Our starting design is an 80-residue minibinder, modelled with its strands, loops and one helix lying against a largely hydrophobic face of the target, a MAE-28990/MAE-18760-like HEPN domain-containing protein from Brasilonema. Nothing here is measured: the structures and the effects on binding are all computed predictions.

The target's sequence is MVNTVLLDFKTRVQEVDGYFIFLESLIKEKAKLAFFDSDGEYQLKNLDSELVKTLKANGFLLLYNLVESTMRNAIEAIYDEFRSTGVCFDKIKPKIRITILQSVQNFFKNDSAKNLHSKITQISIDIITATFEREKIFSGNVDAKVIRDIADKYGFSHCTDCSQTKNGQNLLVVREIRNDLAHGIKSFEEVGRDKTIDDLLEIKKEVIEYLRQILQNIQKYLDNKEYLDLSVCNS

The binder starts as GEPFAVVIPVEVRLPGKPPSEVRVIYDLAEGRLRFEINGRPYDADDDDDDDDSEEIREIKREAIDLALDWADEEIRRLAQ

Here is the predicted structure of the unmutated complex.
């Protein structure tokens, strides 16, 4: 159920760690590029300082990808739980029922409801996208506030150990830097100039720990079936 | 039971015809829209090979409108 999400998270963390360990070594050891030129002569070339700044900026893109992919996979796991256990729609918490109904309505709006309505009895409709709305759940910009809002909708805890995570403050930093890069507001060189490798390592540590604790909260939520509306009689 | 599906019972009244009892079923487990019209199952798919009458097609269209209205009202009720 959440096991594949945890395995994917660990794999992605290893990829991110590998990048940051390499980058830290590259910067702190003042690494050089070694090659043989066209004459067969051994050459050592200093790394371009602009390239190093770009590599630092890319660290933020890797962190944002980790945040977004992890949370999308976690929400997918909640719906996979509903499908696999055959939970009745009428037995889940009201806020979850609202979220699902809104997804169904948005499915028809997005398909140009006028044209879709005229064809609906003649066309098979696949509403898996409506119920799984991976893109729409997050609206494309994940930070700790979005995660807290989603946690409230589904009824899982968003609490973390603030001494380790700063309540996800650095997820906002990561999202803002990704947006600045994506929209051309800042160059990769500007971002890489403004942050030291030690700044990046601290941000990485806090982002990873925040996500790990959120995933633990979701695991407890699923294990305890906290998505059920306990006020509803099951007899 | 109907595991993980939104089941919306509506009554469709076409002019000059008896009312039809329709269950509009958004099957979330299979990701499909289905109907039950007067207890008989119908798929949402109505391709050229399907013999659905024009009356059945009109019932499906009206049932969708009623189901979307119900969903909007249910969201407001749940949010109170």
């Amino acid at each position: 159920m959440v096991n594949t999400v945890l395995l994917d998270f660990k794999t992605r963390v290893q990829e991110v760690d590998g990048y940051f360990i390499f980058l830290e070594s590259l910067i702190k050891e003042k690494a050089k590029l070694a090659f043989f030129d066209s004459d067969g002569e051994y050459q050592l070339k200093n790394l371009d300082s602009e390239l190093v700044k770009t590599l630092k900026a890319n660290g933020f893109l890797l962190l944002y990808n980790l945040v977004e992919s992890t949370m999308r996979n976690a929400i997918e796991a909640i719906y996979d739980e509903f499908r696999s256990t055959g939970v009745c729609f009428d037995k889940i918490k009201p806020k979850i029922r609202i979220t699902i109904l809104q997804s169904v309505q948005n499915f028809f709006k997005n398909d140009s409801a006028k044209n879709l309505h005229s064809k609906i009895t003649q066309i098979s409709i696949d509403i898996i996208t409506a119920t799984f709305e991976r893109e729409k759940i997050f609206s494309g910009n994940v930070d700790a506030k979005v995660i807290r809002d989603i946690a409230d909708k589904y009824g899982f805890s968003h609490c973390t150990d603030c001494s380790q995570t700063k309540n996800g403050q650095n997820l906002l930093v990561v999202r803002e830097i990704r947006n600045d890069l994506a929209h051309g507001i800042k160059s990769f060189e500007e971002v890489g100039r403004d942050k030291t490798i030690d700044d990046l390592l601290e941000i990485k540590k806090e982002v990873i720990e925040y996500l790990r604790q959120i995933l633990q909260n979701i695991q407890k939520y699923l294990d305890n079936k906290e998505y059920l509306d306990l006020s509803v009689c099951n007899s | 039971g109907e595991p993980f599906a939104v089941v919306i019972p509506v009554e469709v009244r076409l002019p000059g015809k008896p009312p039809s009892e329709v269950r509009v079923i958004y099957d979330l487990a299979e990701g499909r829209l289905r109907f039950e019209i007067n207890g008989r199952p119908y798929d949402a798919d109505d391709d050229d090979d399907d013999d659905d009458s024009e009356e059945i097609r009109e019932i499906k269209r009206e049932a969708i409108d009623l189901a979307l209205d119900w969903a909007d009202e249910e969201i407001r009720r749940l949010a109170q």

Near the binder's N-terminus, F4 nestles among the target's Y79, F82, R83 and I100, while the binder's helix follows the target's R97, L101, Q105 and F108. Each trial makes replacements in the reference, our best design so far. The residues replaced are always the binder's, and the partners they touch are the target's.

The first trial combines V6->Y, G31->F, R32->I and D46->T. V6 rests on the target's F89 and L101, G31 and R32 graze the region around I125, and D46 shares a backbone hydrogen bond with T121. The set seems to diminish predicted affinity sharply. No reliable binding arrangement emerges; perhaps rings crowd the places held by valine and glycine.

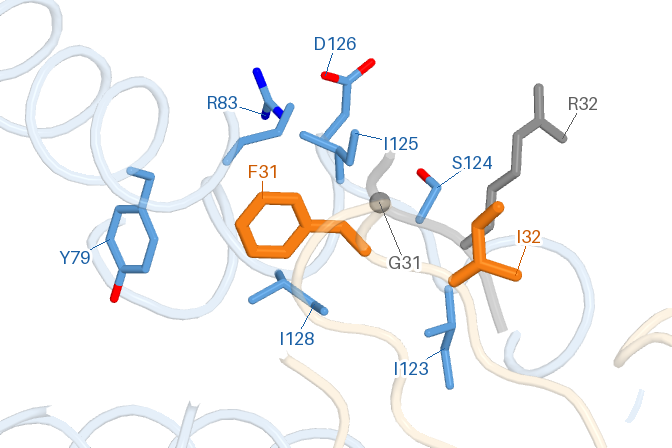
G31->F and R32->I near the target's S124, I125 and D126, with old side chains gray, new ones orange and target residues blue. Dashes in these pictures mark polar contacts in a single prediction; the description keeps to bonds found in a majority of the models.

Trial two makes Y26->H and D72->E. Y26 lies against the target's V104, F108 and I127, while D72 only brushes Q105. Computationally, this binder compares very unfavorably with the reference. Its position on the target becomes uncertain. Histidine may cover that hydrophobic patch less well, though we cannot separate the two replacements.

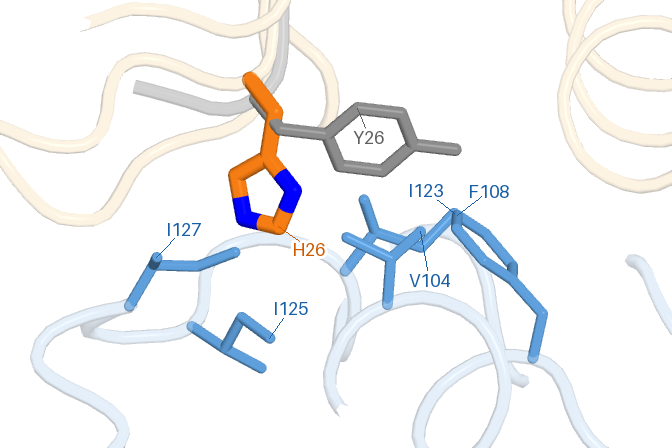
Y26->H beside the target's V104, F108 and I127.

Trial three pairs Y26->H with F4->D, I64->V and L68->H. Besides the patches under F4 and Y26, this involves I64 against the target's I120 and L68 against F108. In the prediction, these render the binder far less potent at binding. It finds no settled placement, plausibly because four hydrophobic contacts become smaller or more polar at once.

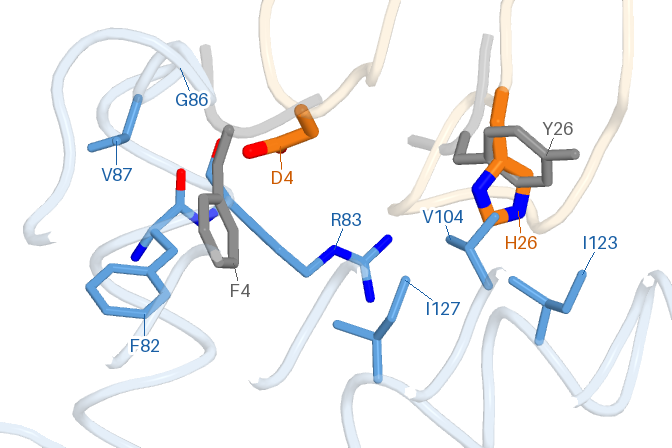
F4->D and Y26->H with the target's F82, R83, V104 and I127.

In trial four we have P3->A, F4->Y, D46->N and A71->R. P3 touches the target's G86, F4 occupies its pocket and bonds to V87 through the backbone, D46 meets T121, and A71 meets Q105. The result is a much weaker predicted hit than the reference. With no dependable structure, we can only suspect that a hydroxyl at 4 or a charge at 71 is hard to bury.

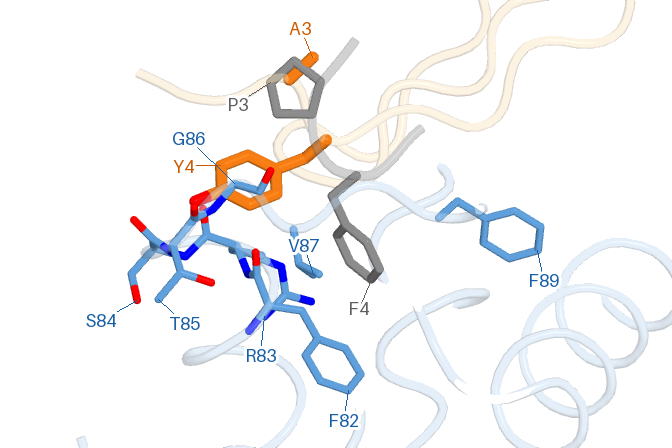
F4->Y and P3->A, laid onto the reference's pose, near the target's F82, G86 and V87.

Trial five brings P3->I, F4->Y, E30->Y and D46->L. P3, F4 and D46 have the partners we just saw, and E30 has no lasting one. With these, the binder is expected to bind far less tightly. Again the model cannot place it with assurance. Both this trial and the previous one alter positions 3, 4 and 46, so tyrosine alone cannot be blamed.

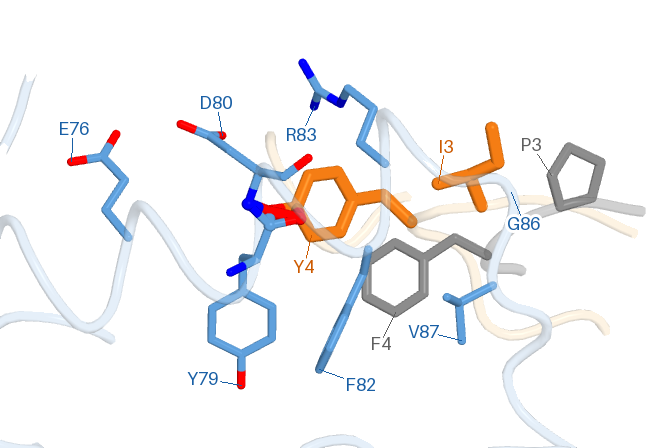
F4->Y and P3->I near the target's F82, R83 and G86.

Trial six makes E2->K and D72->L, where the old residues just skim the target's C88 and Q105, respectively. Against the reference, this is predicted to leave a much poorer binder. No trustworthy complex forms, and such light contacts do not explain why.

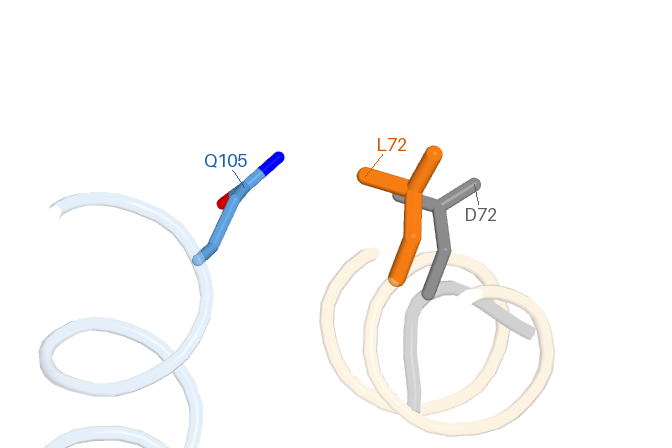
D72->L beside the target's Q105.

Trial seven makes D49->Y and A71->L. D49 sits in a loop without a steady partner, and A71, on the helix, touches the target's Q105. The pair seems to enhance predicted affinity greatly, and becomes our reference.

L71 now reaches the target's L101, V104, Q105 and F108, while Y49 still has no regular contact. The binder also shifts: its V24 and I64 gain F108 and its L28 gains F89, while F4 leaves Y79 and I64 leaves I120. Leucine probably fills hydrophobic space that alanine left empty, although it is not tested alone.

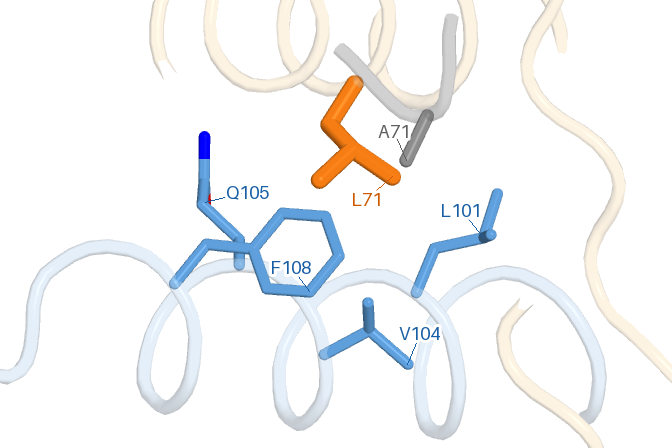
A71->L among the target's L101, V104, Q105 and F108.

From this reference, trial eight makes F4->L, L28->A, R32->E and A79->I. F4 now sits among the target's F82, R83, V87, F89, I92 and I100, and L28 covers F89 and I100. R32 and A79 hardly reach I123 and I98. Computationally, the variant binds much less favorably than the reference. L4 retains only V87, and A28 merely grazes D126. The smaller side chains likely leave the shared pocket underfilled.

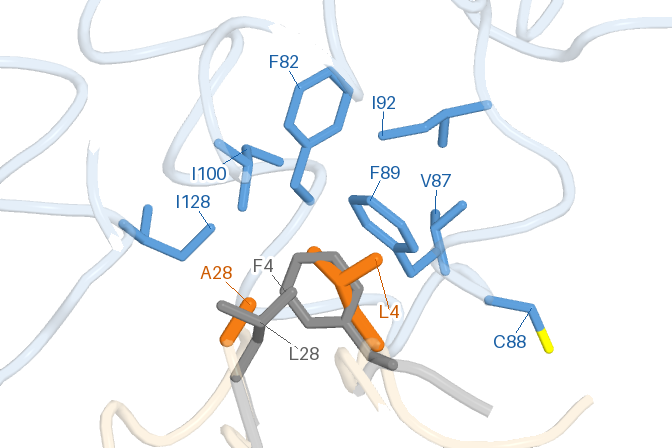
F4->L and L28->A near the target's F82, V87, F89 and I100.

Trial nine combines F4->A, A5->M, I8->F and L28->H. F4 and L28 fill that same pocket, while A5 and I8 lightly touch the target's F89 and F108. These render the binder far less potent in the model. It has no well-defined placement, which would fit a loss of hydrophobic bulk at 4 and 28.

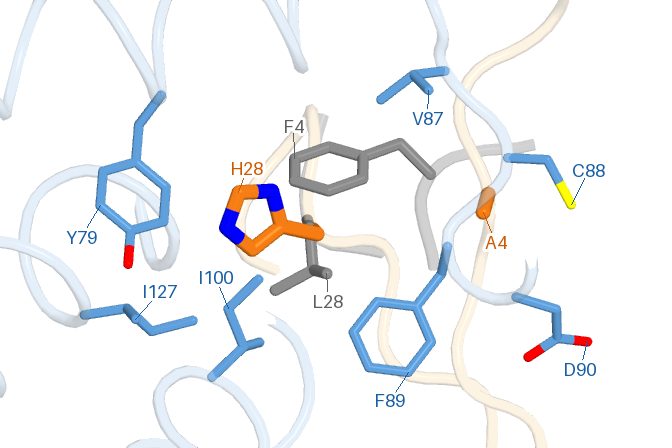
F4->A and L28->H, laid onto the reference's pose, near the target's V87, F89 and I100.

Trial ten makes G31->Q, D45->L, R61->Q and L71->Y. L71 has its four partners; G31, D45 and R61 make glancing contacts near the target's S124, I120 and K114, respectively. This is a far weaker predicted hit than the reference.

Yet Y71 keeps all four partners, Q31 hydrogen-bonds to S124 and I125, L45 meets I120, and the binder's D72 gains a salt bridge to K109. The binder's F4 does lose I92, and its V24 loses F108. Tyrosine might be too bulky, but the contacts do not account for so large a drop.

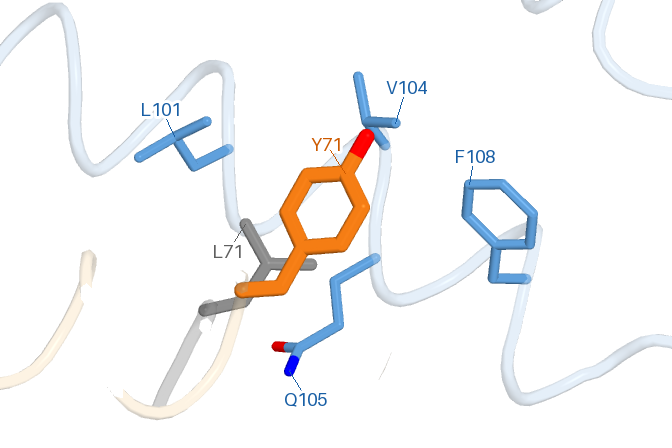
L71->Y among the target's L101, V104, Q105 and F108.

Trial eleven makes F4->W and I75->L, with F4 in its pocket and I75 against the target's L101 and Q102. With these, the binder is expected to bind about as tightly, so the reference stays. W4 preserves phenylalanine's contacts and L75 adds I98, while the binder's L71 loses V104. Both sites apparently accept a similar hydrophobic side chain.

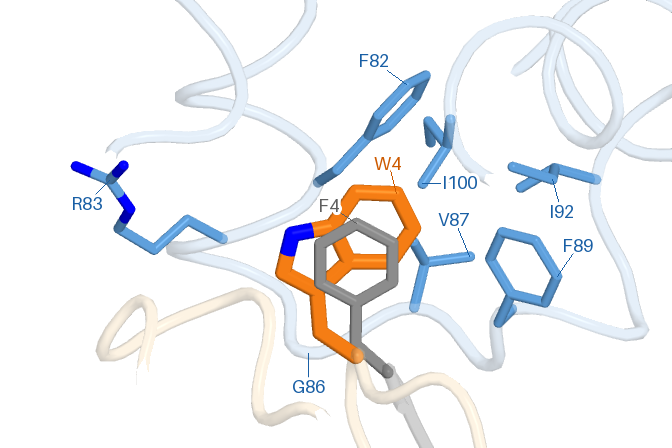
F4->W among the target's F82, R83, F89, I92 and I100.

Trial twelve brings A5->L, L33->F, I75->F and L78->N. A5 brushes the target's F89, L33 lies on F108 and I120, I75 on L101 and Q102, and L78 on R97 and I98. Against the reference, we predict a much poorer binder. Its docking is unresolved; the new rings may be too large, or asparagine too polar for I98.

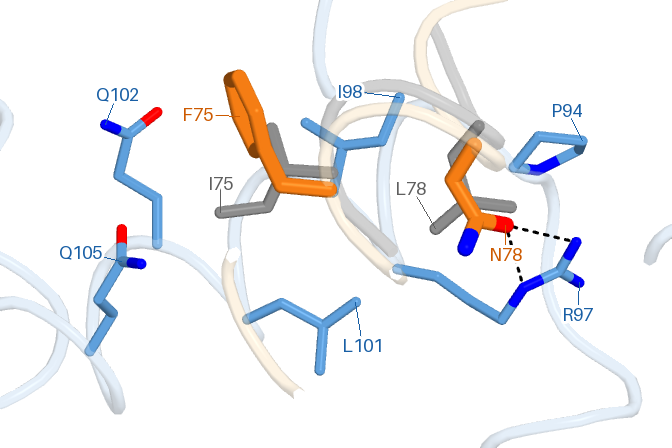
I75->F and L78->N along the target's R97, I98, L101 and Q102.

Trial thirteen makes Y26->Q, P41->D, D65->E and A67->S. Y26 contacts the target's V104, F107 and I127, A67 contacts F108, and P41 and D65 have no consistent partners. The set seems to enhance predicted affinity, and all four carry forward into a new reference.

Q26 lies against the target's V104 and I125, S67 keeps F108, E65 skims S112 and L116, and D41 remains free. The binder's A29 gains R83 and its L33 gains I123, while F4 loses packing against V87 and L71 loses V104. Perhaps the binder settles better, but no single replacement earns the credit. Position 26 evidently can do without a ring here.

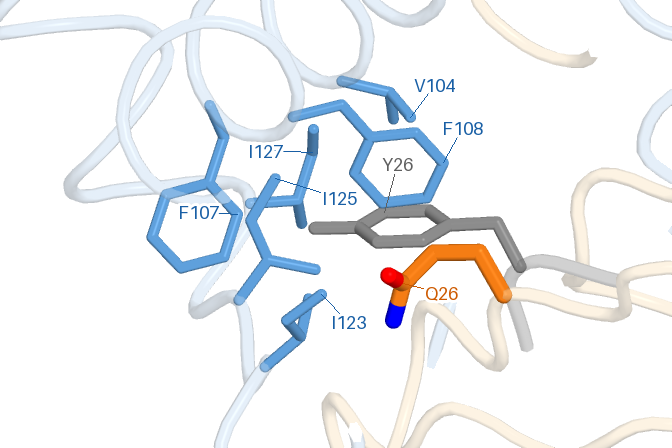
Y26->Q near the target's V104, F107, I125 and I127.

Trial fourteen makes F4->R, G31->N, L68->F and L71->M. F4 holds its pocket, and G31 hydrogen-bonds through its backbone to the target's S124 and I125. L68 touches F108 and K109, and L71 touches L101, Q105 and F108. Computationally, this binder falls far short of the reference. F68 and M71 keep their partners and add others, but N31 loses the S124 bond and R4 touches only G86. Putting a charge at the mostly hydrophobic pocket is the likeliest cost.

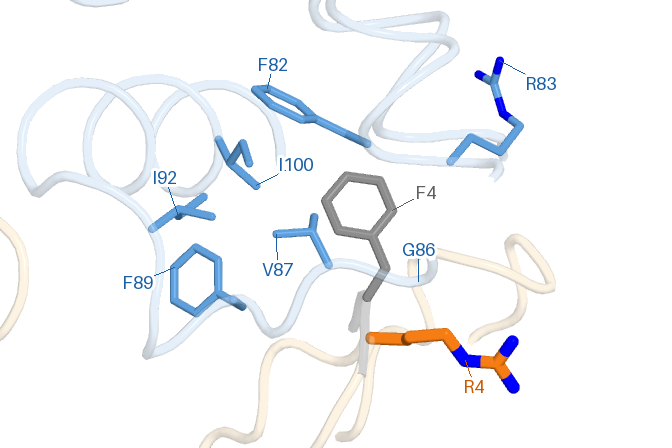
F4->R near the target's F82, R83, G86 and I100.

Trial fifteen makes L28->R and I75->P. L28 rests on the target's F89, I100 and I127, and I75 on L101 and Q102. The pair is predicted to render the binder far less potent. No convincing complex appears. Arginine presumably suits those nonpolar partners poorly, and proline, lacking a backbone NH, may disrupt the helix.

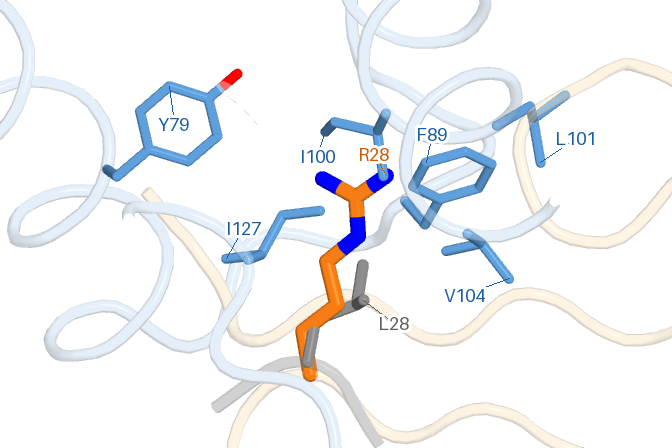
L28->R, laid onto the reference's pose, near the target's F89, I100 and I127.

Trial sixteen combines A5->Y, L33->V, R61->F and E65->Q. L33 contacts the target's F108 and I123, and R61 contacts L116 and I120; A5 grazes F89, and E65 grazes S112 and L116. This comes out as a weaker predicted hit than the reference. V33 adds I125 and a backbone bond to I123, but F61 loses I120. The binder's P3 also loses G86 and its backbone bond to F89, and F4 trades R83 for F89. Those losses may outweigh the gains.

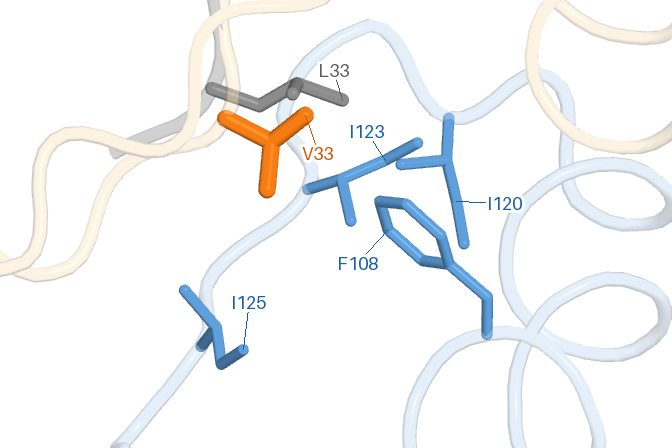
L33->V among the target's F108, I120, I123 and I125.

The best design overall is therefore the one from trial thirteen, carrying Y26->Q, P41->D, D49->Y, D65->E, A67->S and A71->L. It is predicted to bind far better than the start, with a well-defined interface.

Its sequence is GEPFAVVIPVEVRLPGKPPSEVRVIQDLAEGRLRFEINGRDYDADDDDYDDDSEEIREIKREAIELSLDWLDEEIRRLAQ

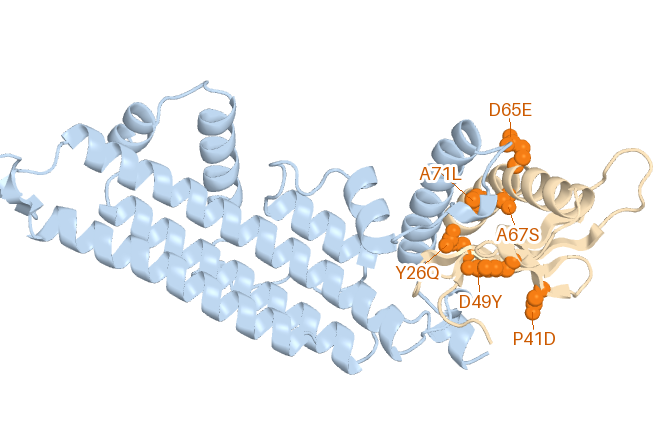
The final complex, with the target pale blue, the binder pale orange and side chains that differ from the start as orange spheres.

So what does this target want? Remembering that every trial changes several residues, the predictions favor two hydrophobic anchors. One is phenylalanine or tryptophan at binder position 4, supported by L28 and V6, around the target's F82, F89, I92 and I100. The other is the binder's helix, with leucine at 71 against the target's L101, Q105 and F108, flanked by L68, isoleucine or leucine at 75, and L78. Alongside these, the best design uses P3, F4 and G31 for backbone hydrogen bonds, and accommodates polar Q26 and S67.

The predictions discourage small or charged side chains at 4 and 28, proline in the helix, and extra bulk at 31, 71 or 75 without room for it. Additional contacts alone do not earn a better prediction; the favored designs keep both anchors filled.